# Binding a strand and helix of a Spartinivicinus 2OG-Fe(II) oxygenase

The binder covers a largely hydrophobic surface of this Spartinivicinus 2OG-Fe(II) oxygenase, where an exposed strand runs beside a helix. The 65-residue minibinder pairs its first strand with the target's strand and lays its second and third against the helix. All structures and binding changes here are computed, and none has been checked by measurement.

Target: MPFVRNNERVFLNDPELAQQFWHILEQVELPVLNGCTAQCLSRQFRFYKYTPGQRFKMHKDGRLKEDGLESRLSFLIYLNDGYQGGDTLFRGFSVKPEAGKVLMFVHETWHEGEKLTEGTKYVLRTDVMYMSG

Starting binder: QNPEVIEARLKARAEKAEDGDGWDVKLTLRQPDGDEIKIYVTVVKRYKTKEAAEAAAKALFFVVR

This is the structural model for those sequences.
């Protein structure tokens, strides 16, 4: 979707990383959606890089299917900070990036990656997987 | 009003194992919850050396292409 975003994206298939992050996330009270509980993280990660002038316009994240499960909750982590711009904008509020900050939200949530004006921004994204209903 | 966004802080550290030999990579998640902060901890892997554990902890957050 080039007209929606012009940042860089690389797919990374890393089952071990997903399991390591899940070891801590499974302790968290994640939302019950359509009567189903969160089962695992997807092994498919998206690594995003922004340089000045790059943005990700207002959108909703897509849903994926993996091993008979389907994703319902987006998981993202800011890998660095110290740049200018690049906030994650939601309706009615925004989140300023800080290295190690995690956001999780249902795929139906509208959000935007604010245009970066200085520095370099790295974000790692995967999905929380739920039973198919 | 009910925010649809969960926000937390994740950190990885290498720490000397207290219950055996080696060095643990620990994840800590800090989640604000009203006036409280919920803290979750897990050990993801043990390494033979401090250097290996430190490299692994760093690598968990800095997957760079």
């Amino acid at each position: 979707m080039p007209f929606v975003r012009n940042n860089e994206r690389v797919f990374l298939n890393d089952p071990e990383l997903a399991q390591q992050f899940w070891h801590i996330l499974e302790q968290v009270e994640l939302p019950v959606l359509n009567g189903c509980t969160a089962q695992c993280l997807s092994r498919q990660f998206r690594f995003y890089k922004y340089t000045p002038g790059q943005r990700f316009k207002m959108h909703k994240d897509g849903r994926l299917k993996e091993d008979g499960l389907e994703s319902r909750l987006s998981f993202l982590i800011y890998l660095n900070d110290g740049y200018q711009g690049g906030d994650t904008l939601f309706r009615g509020f925004s989140v300023k990036p800080e290295a190690g900050k995690v956001l999780m939200f249902v795929h139906e949530t509208w959000h935007e990656g604010e245009k970066l004006t200085e520095g370099t921004k790295y974000v790692l994204r995967t999905d929380v997987m739920y039973m198919s209903g | 009003q009910n925010p649809e966004v969960i926000e937390a802080r994740l950190k990885a550290r290498a720490e000397k194992a207290e219950d055996g030999d080696g060095w643990d990579v620990k994840l800590t998640l800090r989640q604000p919850d009203g006036d409280e902060i919920k803290i979750y901890v897990t050990v993801v892997k043990r390494y033979k050396t401090k250097e290996a554990a430190e490299a692994a902890a760093k690598a968990l957050f800095f997957v760079v292409r």

Each step makes several swaps in the parent, the best design so far. Swaps always name binder residues.

## The strand pairing and its flanks

Step 1 is E7D+V63P. Binder E7 forms a salt bridge with target K101 and packs on L103; V63 grazes target L79. The interaction is predicted to lose much of the parent's strength. D7 keeps the packing but loses the bridge, probably for lack of reach, while P63 shifts to target L12, L17 and L124. Either could be costly.

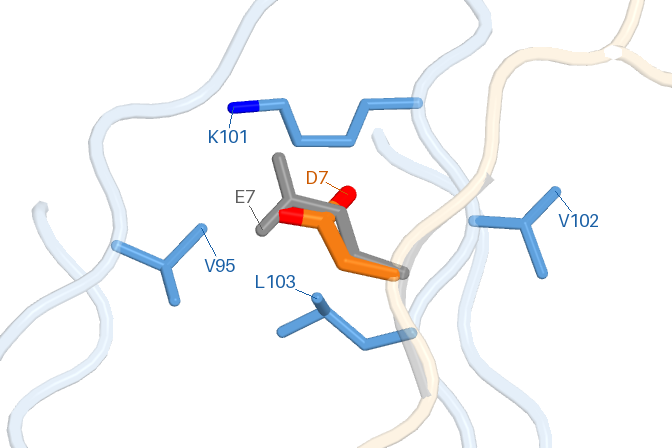
E7D by target V95, K101, V102 and L103, with the old side chain gray, the new orange and the target blue. These views use one predicted model apiece and draw its polar contacts as dashes; the text counts only contacts that most of the models share.

Step 2 is R9V+K38I+R65K. Binder R9 forms a salt bridge with target E98 and packs on K101, K38 brushes target E29, and R65 has no steady contact. My guess from the model is that binding is about unchanged, so the parent stays. V9 only skims the target, and I38 and K65 make no lasting contact. The E98 bridge seems dispensable here.

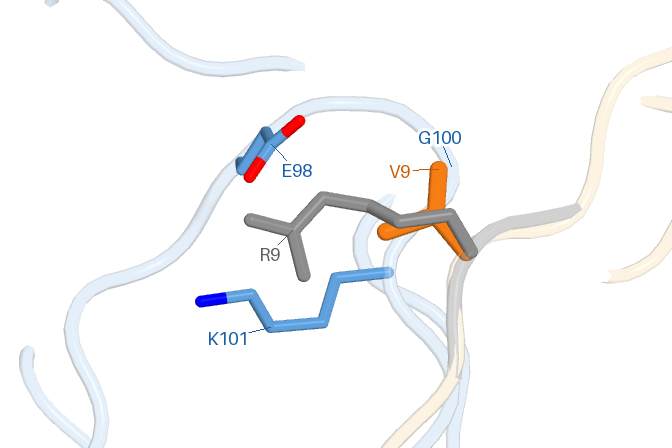
R9V beside target E98, G100 and K101.

Step 3 is N2H+V41K. Binder N2 has no steady contact, and V41 hydrogen-bonds through its backbone to target Q27. The pair is expected to strengthen the complex and becomes the parent. K41 keeps that bond, while H2 packs on target F93, a plausible gain from placing ring against ring.

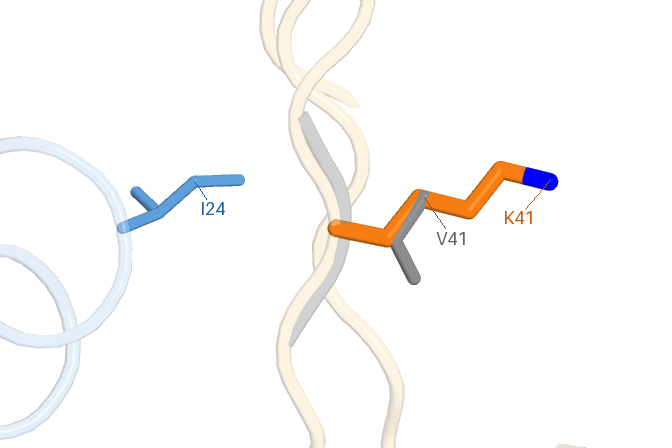
V41K near target I24.

Step 4, H2N+A8G+K41V, undoes those swaps and alters A8, whose backbone pairs with target V102. Predicted binding is far down against the parent. The backbone bonds persist and even N2 touches target F93, so contacts explain little. Glycine's flexibility may loosen the strand, adding to the cost of the reversals.

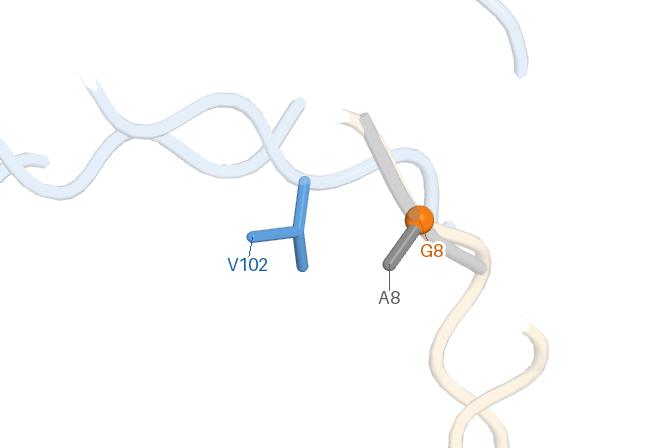
A8G opposite target V102.

Step 5 is I6M+T42D+F62A+V64D. Binder I6 pairs with and packs on target M104, T42 rests on target H23 and I24, F62 has no steady contact, and V64 grazes target N80. The set is expected to improve binding and is carried forward. M6 also reaches target L30, D42 adds a hydrogen bond to H23, and binder R65 settles on target F47. A62 and D64 make little or no contact. Methionine's reach may help, but no swap is isolated.

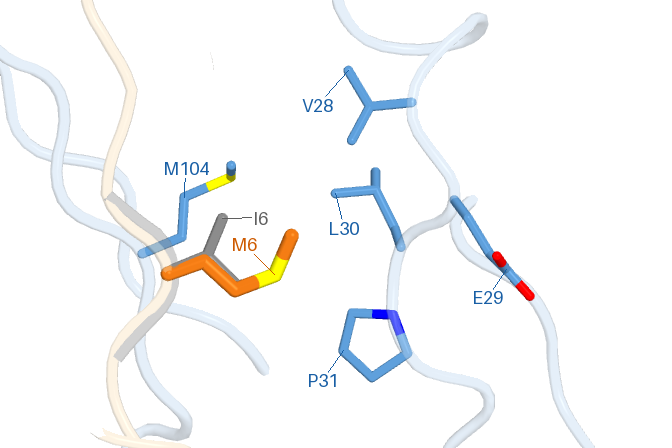
I6M among target V28, E29, L30, P31 and M104.

Step 6 is A8L+R9W+L10T+K45H. Binder A8 and R9 lie along the target strand, L10 packs on target F21, I24 and V102, and K45 now just grazes target E16. The variant's modelled interaction is weaker than the parent's. L8 gains packing on target V28, W9 hydrogen-bonds to E98, and H45 has no steady contact. T10 bonds to the backbone of target G100 but loses leucine's hydrophobic packing, the likeliest cost.

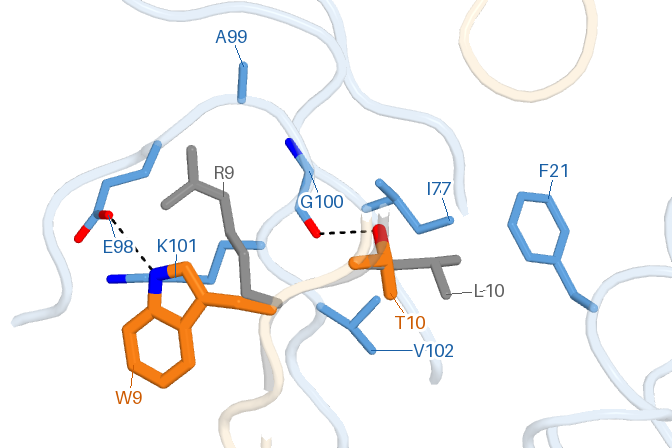
R9W+L10T with target F21, I77 and E98 through V102.

## The helix face and neighboring contacts

Step 7 is L27R+T28F+K41N+D42Q. Binder L27 packs on target I24 and T28 skims it; K41 and D42 bond to target Q27 and H23. My reading of the prediction is that binding weakens greatly. R27 hydrogen-bonds to target Q20 and F28 still only skims I24, while N41 and Q42 lose their predecessors' bonds. A charge beside hydrophobic I24 may be poorly tolerated.

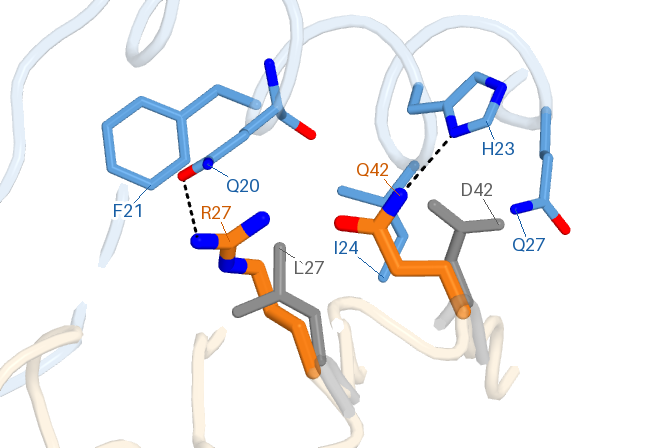
D42Q+L27R against target Q20, F21, H23, I24 and Q27.

Step 8 is H2D+L29F+Q31L. Binder H2 rests on target F93, L29 packs on target I24, and Q31 brushes target V28. Note that the complex is expected to be far weaker. The model cannot place this variant reliably, so its contacts are unknown. Phenylalanine may crowd the helix, or aspartate may suit F93 poorly.

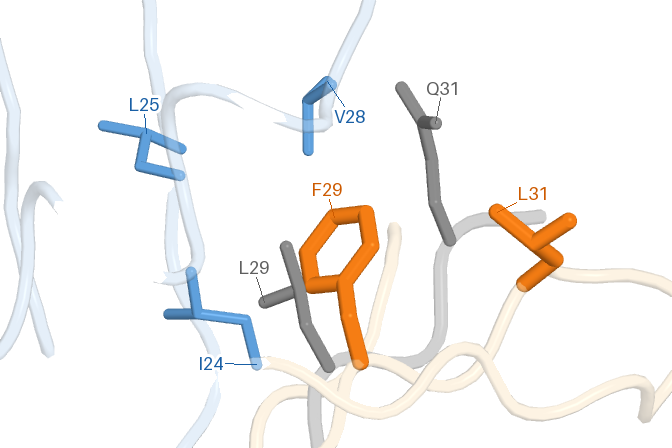
L29F+Q31L overlaid on the parent's pose, near target I24, L25 and V28.

Step 9 is H2M+M6I+L29Y, changing the residues that touch target F93, L30 and M104, and I24, respectively. Computed binding is again far down, with no dependable binding geometry. Isoleucine already served at binder position 6 in earlier parents, so suspicion falls more on M2 or another bulky ring at 29.

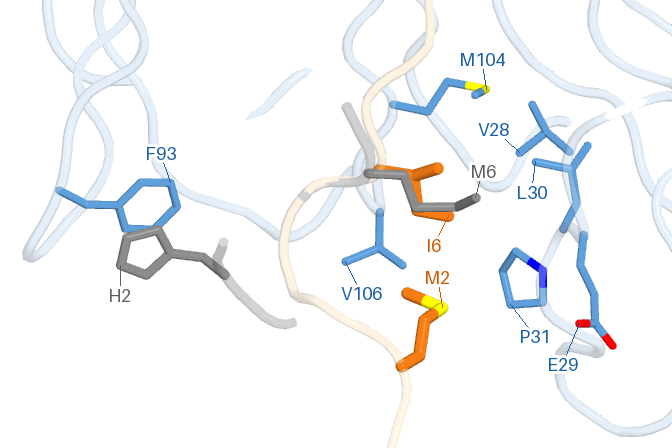
M6I+H2M with target V28 through P31, F93, M104 and V106.

Step 10 is E7R+Y40S+L60M. Binder E7 now packs on target V95 and L103, Y40 covers target I24, Q27 and V28, and L60 skims target L17, Q20 and F21. The set is expected to weaken binding sharply, and its placement is uncertain. Serine cannot cover what tyrosine does, and arginine may be repelled by target K101.

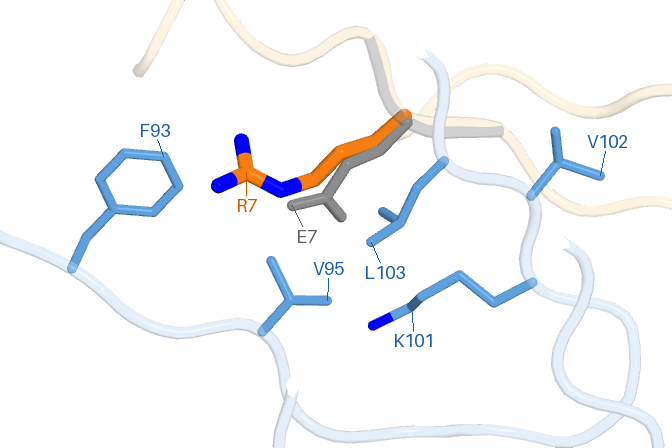
E7R near target F93, V95, K101, V102 and L103.

Step 11 is V5I+K41M+V63E. Binder V5 sits on target F90, F93 and L103, K41 holds its backbone bond to target Q27, and V63 packs on target L79 and Y122. The predicted interaction falls far below the parent's. I5 trades L103 for F105, M41 packs on target Q20 and I24 without the Q27 bond, and E63 retains only Y122. Binder D42 and R65 also lose their bond to target H23 and packing on F47, suggesting a shifted fit.

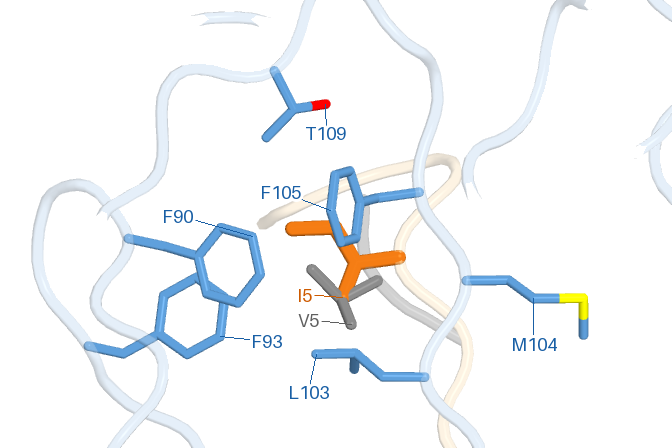
V5I among target F90, F93, L103, M104, F105 and T109.

Step 12 is Y40R+L60I, replacing the ring on target I24, Q27 and V28 and a leucine that lightly touches the same helix. My guess, following the model, is that binding weakens severely. No convincing placement emerges. Arginine probably substitutes badly for a broad ring on this nonpolar patch, though branched I60 could also disturb the binder's own helix.

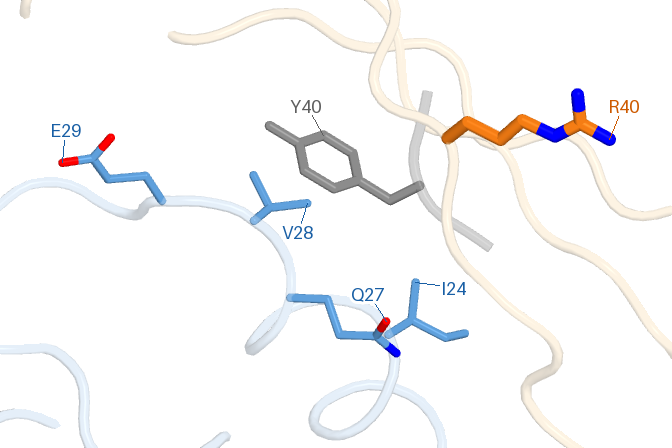
Y40R by target I24, Q27, V28 and E29.

## Packing across the strand and helix

Step 13 is V5I+M6R+L10F+V63I. Binder V5 touches target F90, F93 and L103; M6 touches L30 and M104; L10 touches F21, I24 and V102; and V63 touches L79 and Y122. The complex is expected to be much weaker, and the model finds no trustworthy arrangement. Added bulk at three hydrophobic sites and a charge at the fourth are all plausible causes.

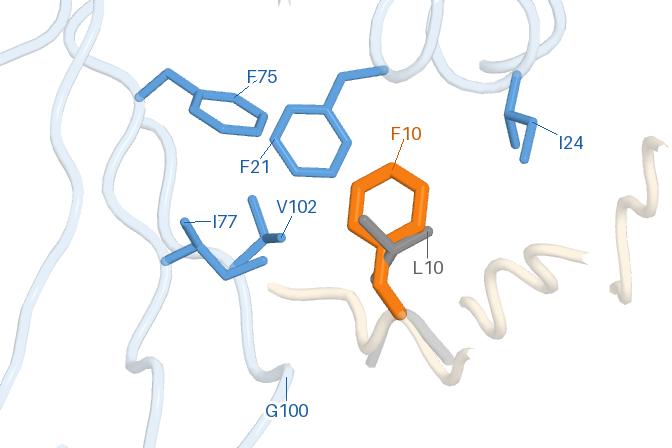
L10F amid target F21, I24, F75, I77, G100 and V102.

Step 14 is H2Y+A8M+Y40E. Binder H2 lies on target F93, A8 pairs with target V102, and Y40 lies across the target helix. Modelled binding is far down against the parent. Y2 moves to target P31 and M8 adds packing on target V28 and M104, but E40 has no steady contact. The new packing apparently cannot offset what is lost.

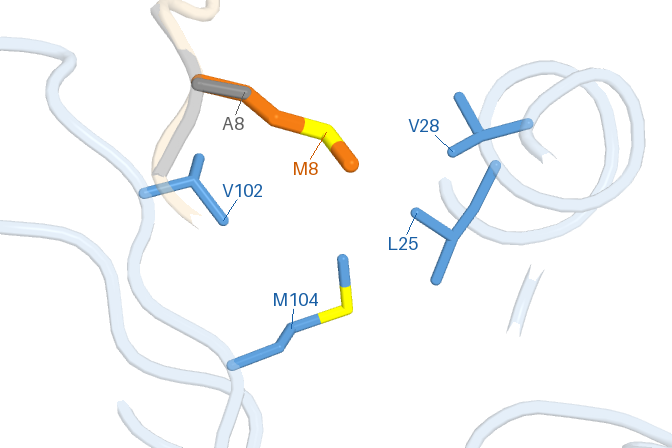
A8M with target L25, V28, V102 and M104.

Step 15 is V5I+L27T+L29R+Y40E. Binder V5 occupies the patch at target F90 and F93, while L27, L29 and Y40 all pack on target I24. The set is expected to weaken binding greatly, and cannot be positioned with confidence. Making those three neighbors polar together probably strips I24 of much of its hydrophobic cover.

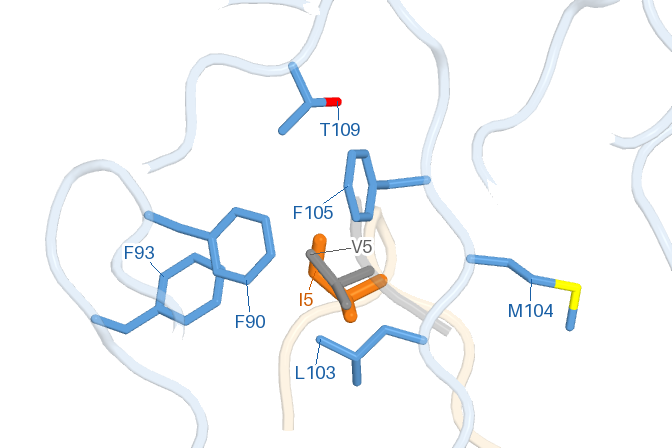
V5I beside target F90, F93, L103, M104, F105 and T109.

Step 16 is K41T+V44S. Binder K41 bonds through its backbone to target Q27, and V44 packs on target Q20. The interaction is predicted to be far weaker than the parent's, with no reliable docking. The old contacts hardly explain so large a drop, though serine offers less packing and favors strands less than valine.

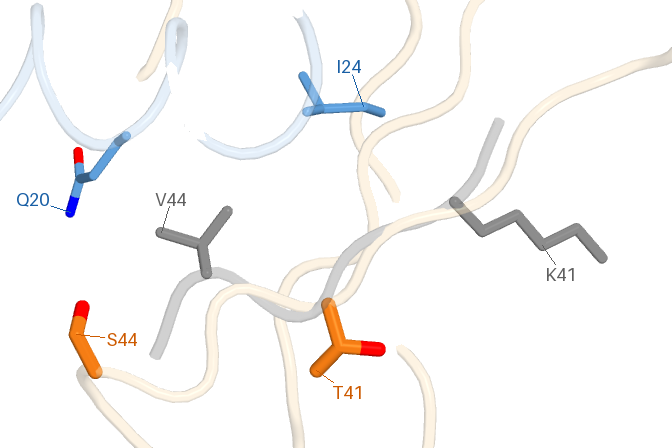
K41T+V44S overlaid on the parent's pose, near target Q20 and I24.

Step 17 is D42A+F61L+V63A. Binder D42 hydrogen-bonds to target H23 and packs on H23 and I24, F61 touches target I77 and L79, and V63 touches L79 and Y122. My reading of the model is that binding strengthens, and these swaps are kept. A42 retains the packing without the bond, L61 trades L79 for target F21, and A63 keeps both partners. Binder L27 regains target F21 and V44 adds H23, so smaller side chains may together allow closer seating.

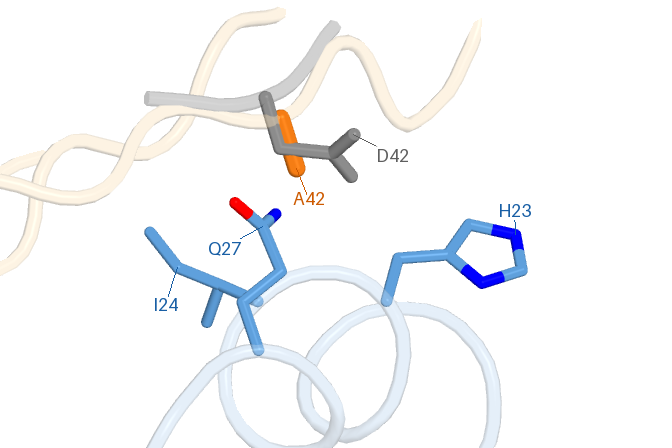
D42A against target H23, I24 and Q27.

## What the target wants

Step 17 gives the best design, N2H+I6M+V41K+T42A+F61L+F62A+V63A+V64D relative to the start, with a confidently modelled interface and far better predicted binding.

Final binder: QHPEVMEARLKARAEKAEDGDGWDVKLTLRQPDGDEIKIYKAVVKRYKTKEAAEAAAKALLAADR

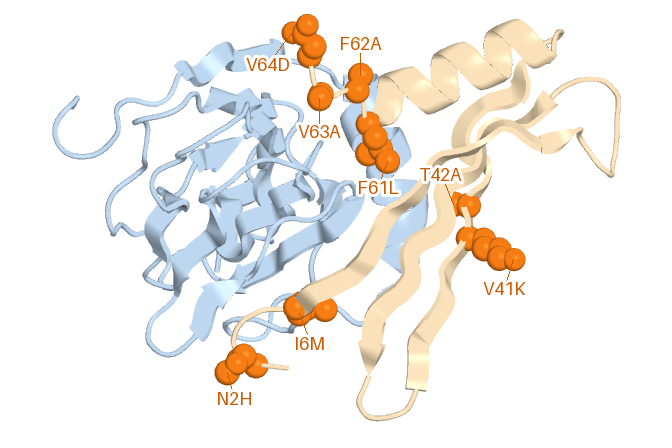
The final complex, with the target pale blue, the binder pale orange and side chains that differ from the start as orange spheres.

The predictions favor backbone pairing from binder positions 6, 8 and 10 to target M104, V102 and G100, surrounded by snug hydrophobic packing. Binder V5 and H2 suit the patch around target F93, M6 reaches target L30, and A8 stays small. Target I24 is central, covered by binder leucines 10, 27 and 29 and the ring of Y40. Nearby, the model favors binder K41, A42 and V44 along the target helix, L61 on target F21 and I77, and A63 on target L79 and Y122.

The salt bridge to target E98 and the hydrogen bond to H23 look optional. The predictions discourage polar replacements at binder 10, 27, 29 and 40, aromatic rings at 10 or 29, isoleucine at 5, glycine at 8, and proline or glutamate at 63. Each of these swaps comes with others, so the advice is firmest where the pattern repeats, as at 29 and 40.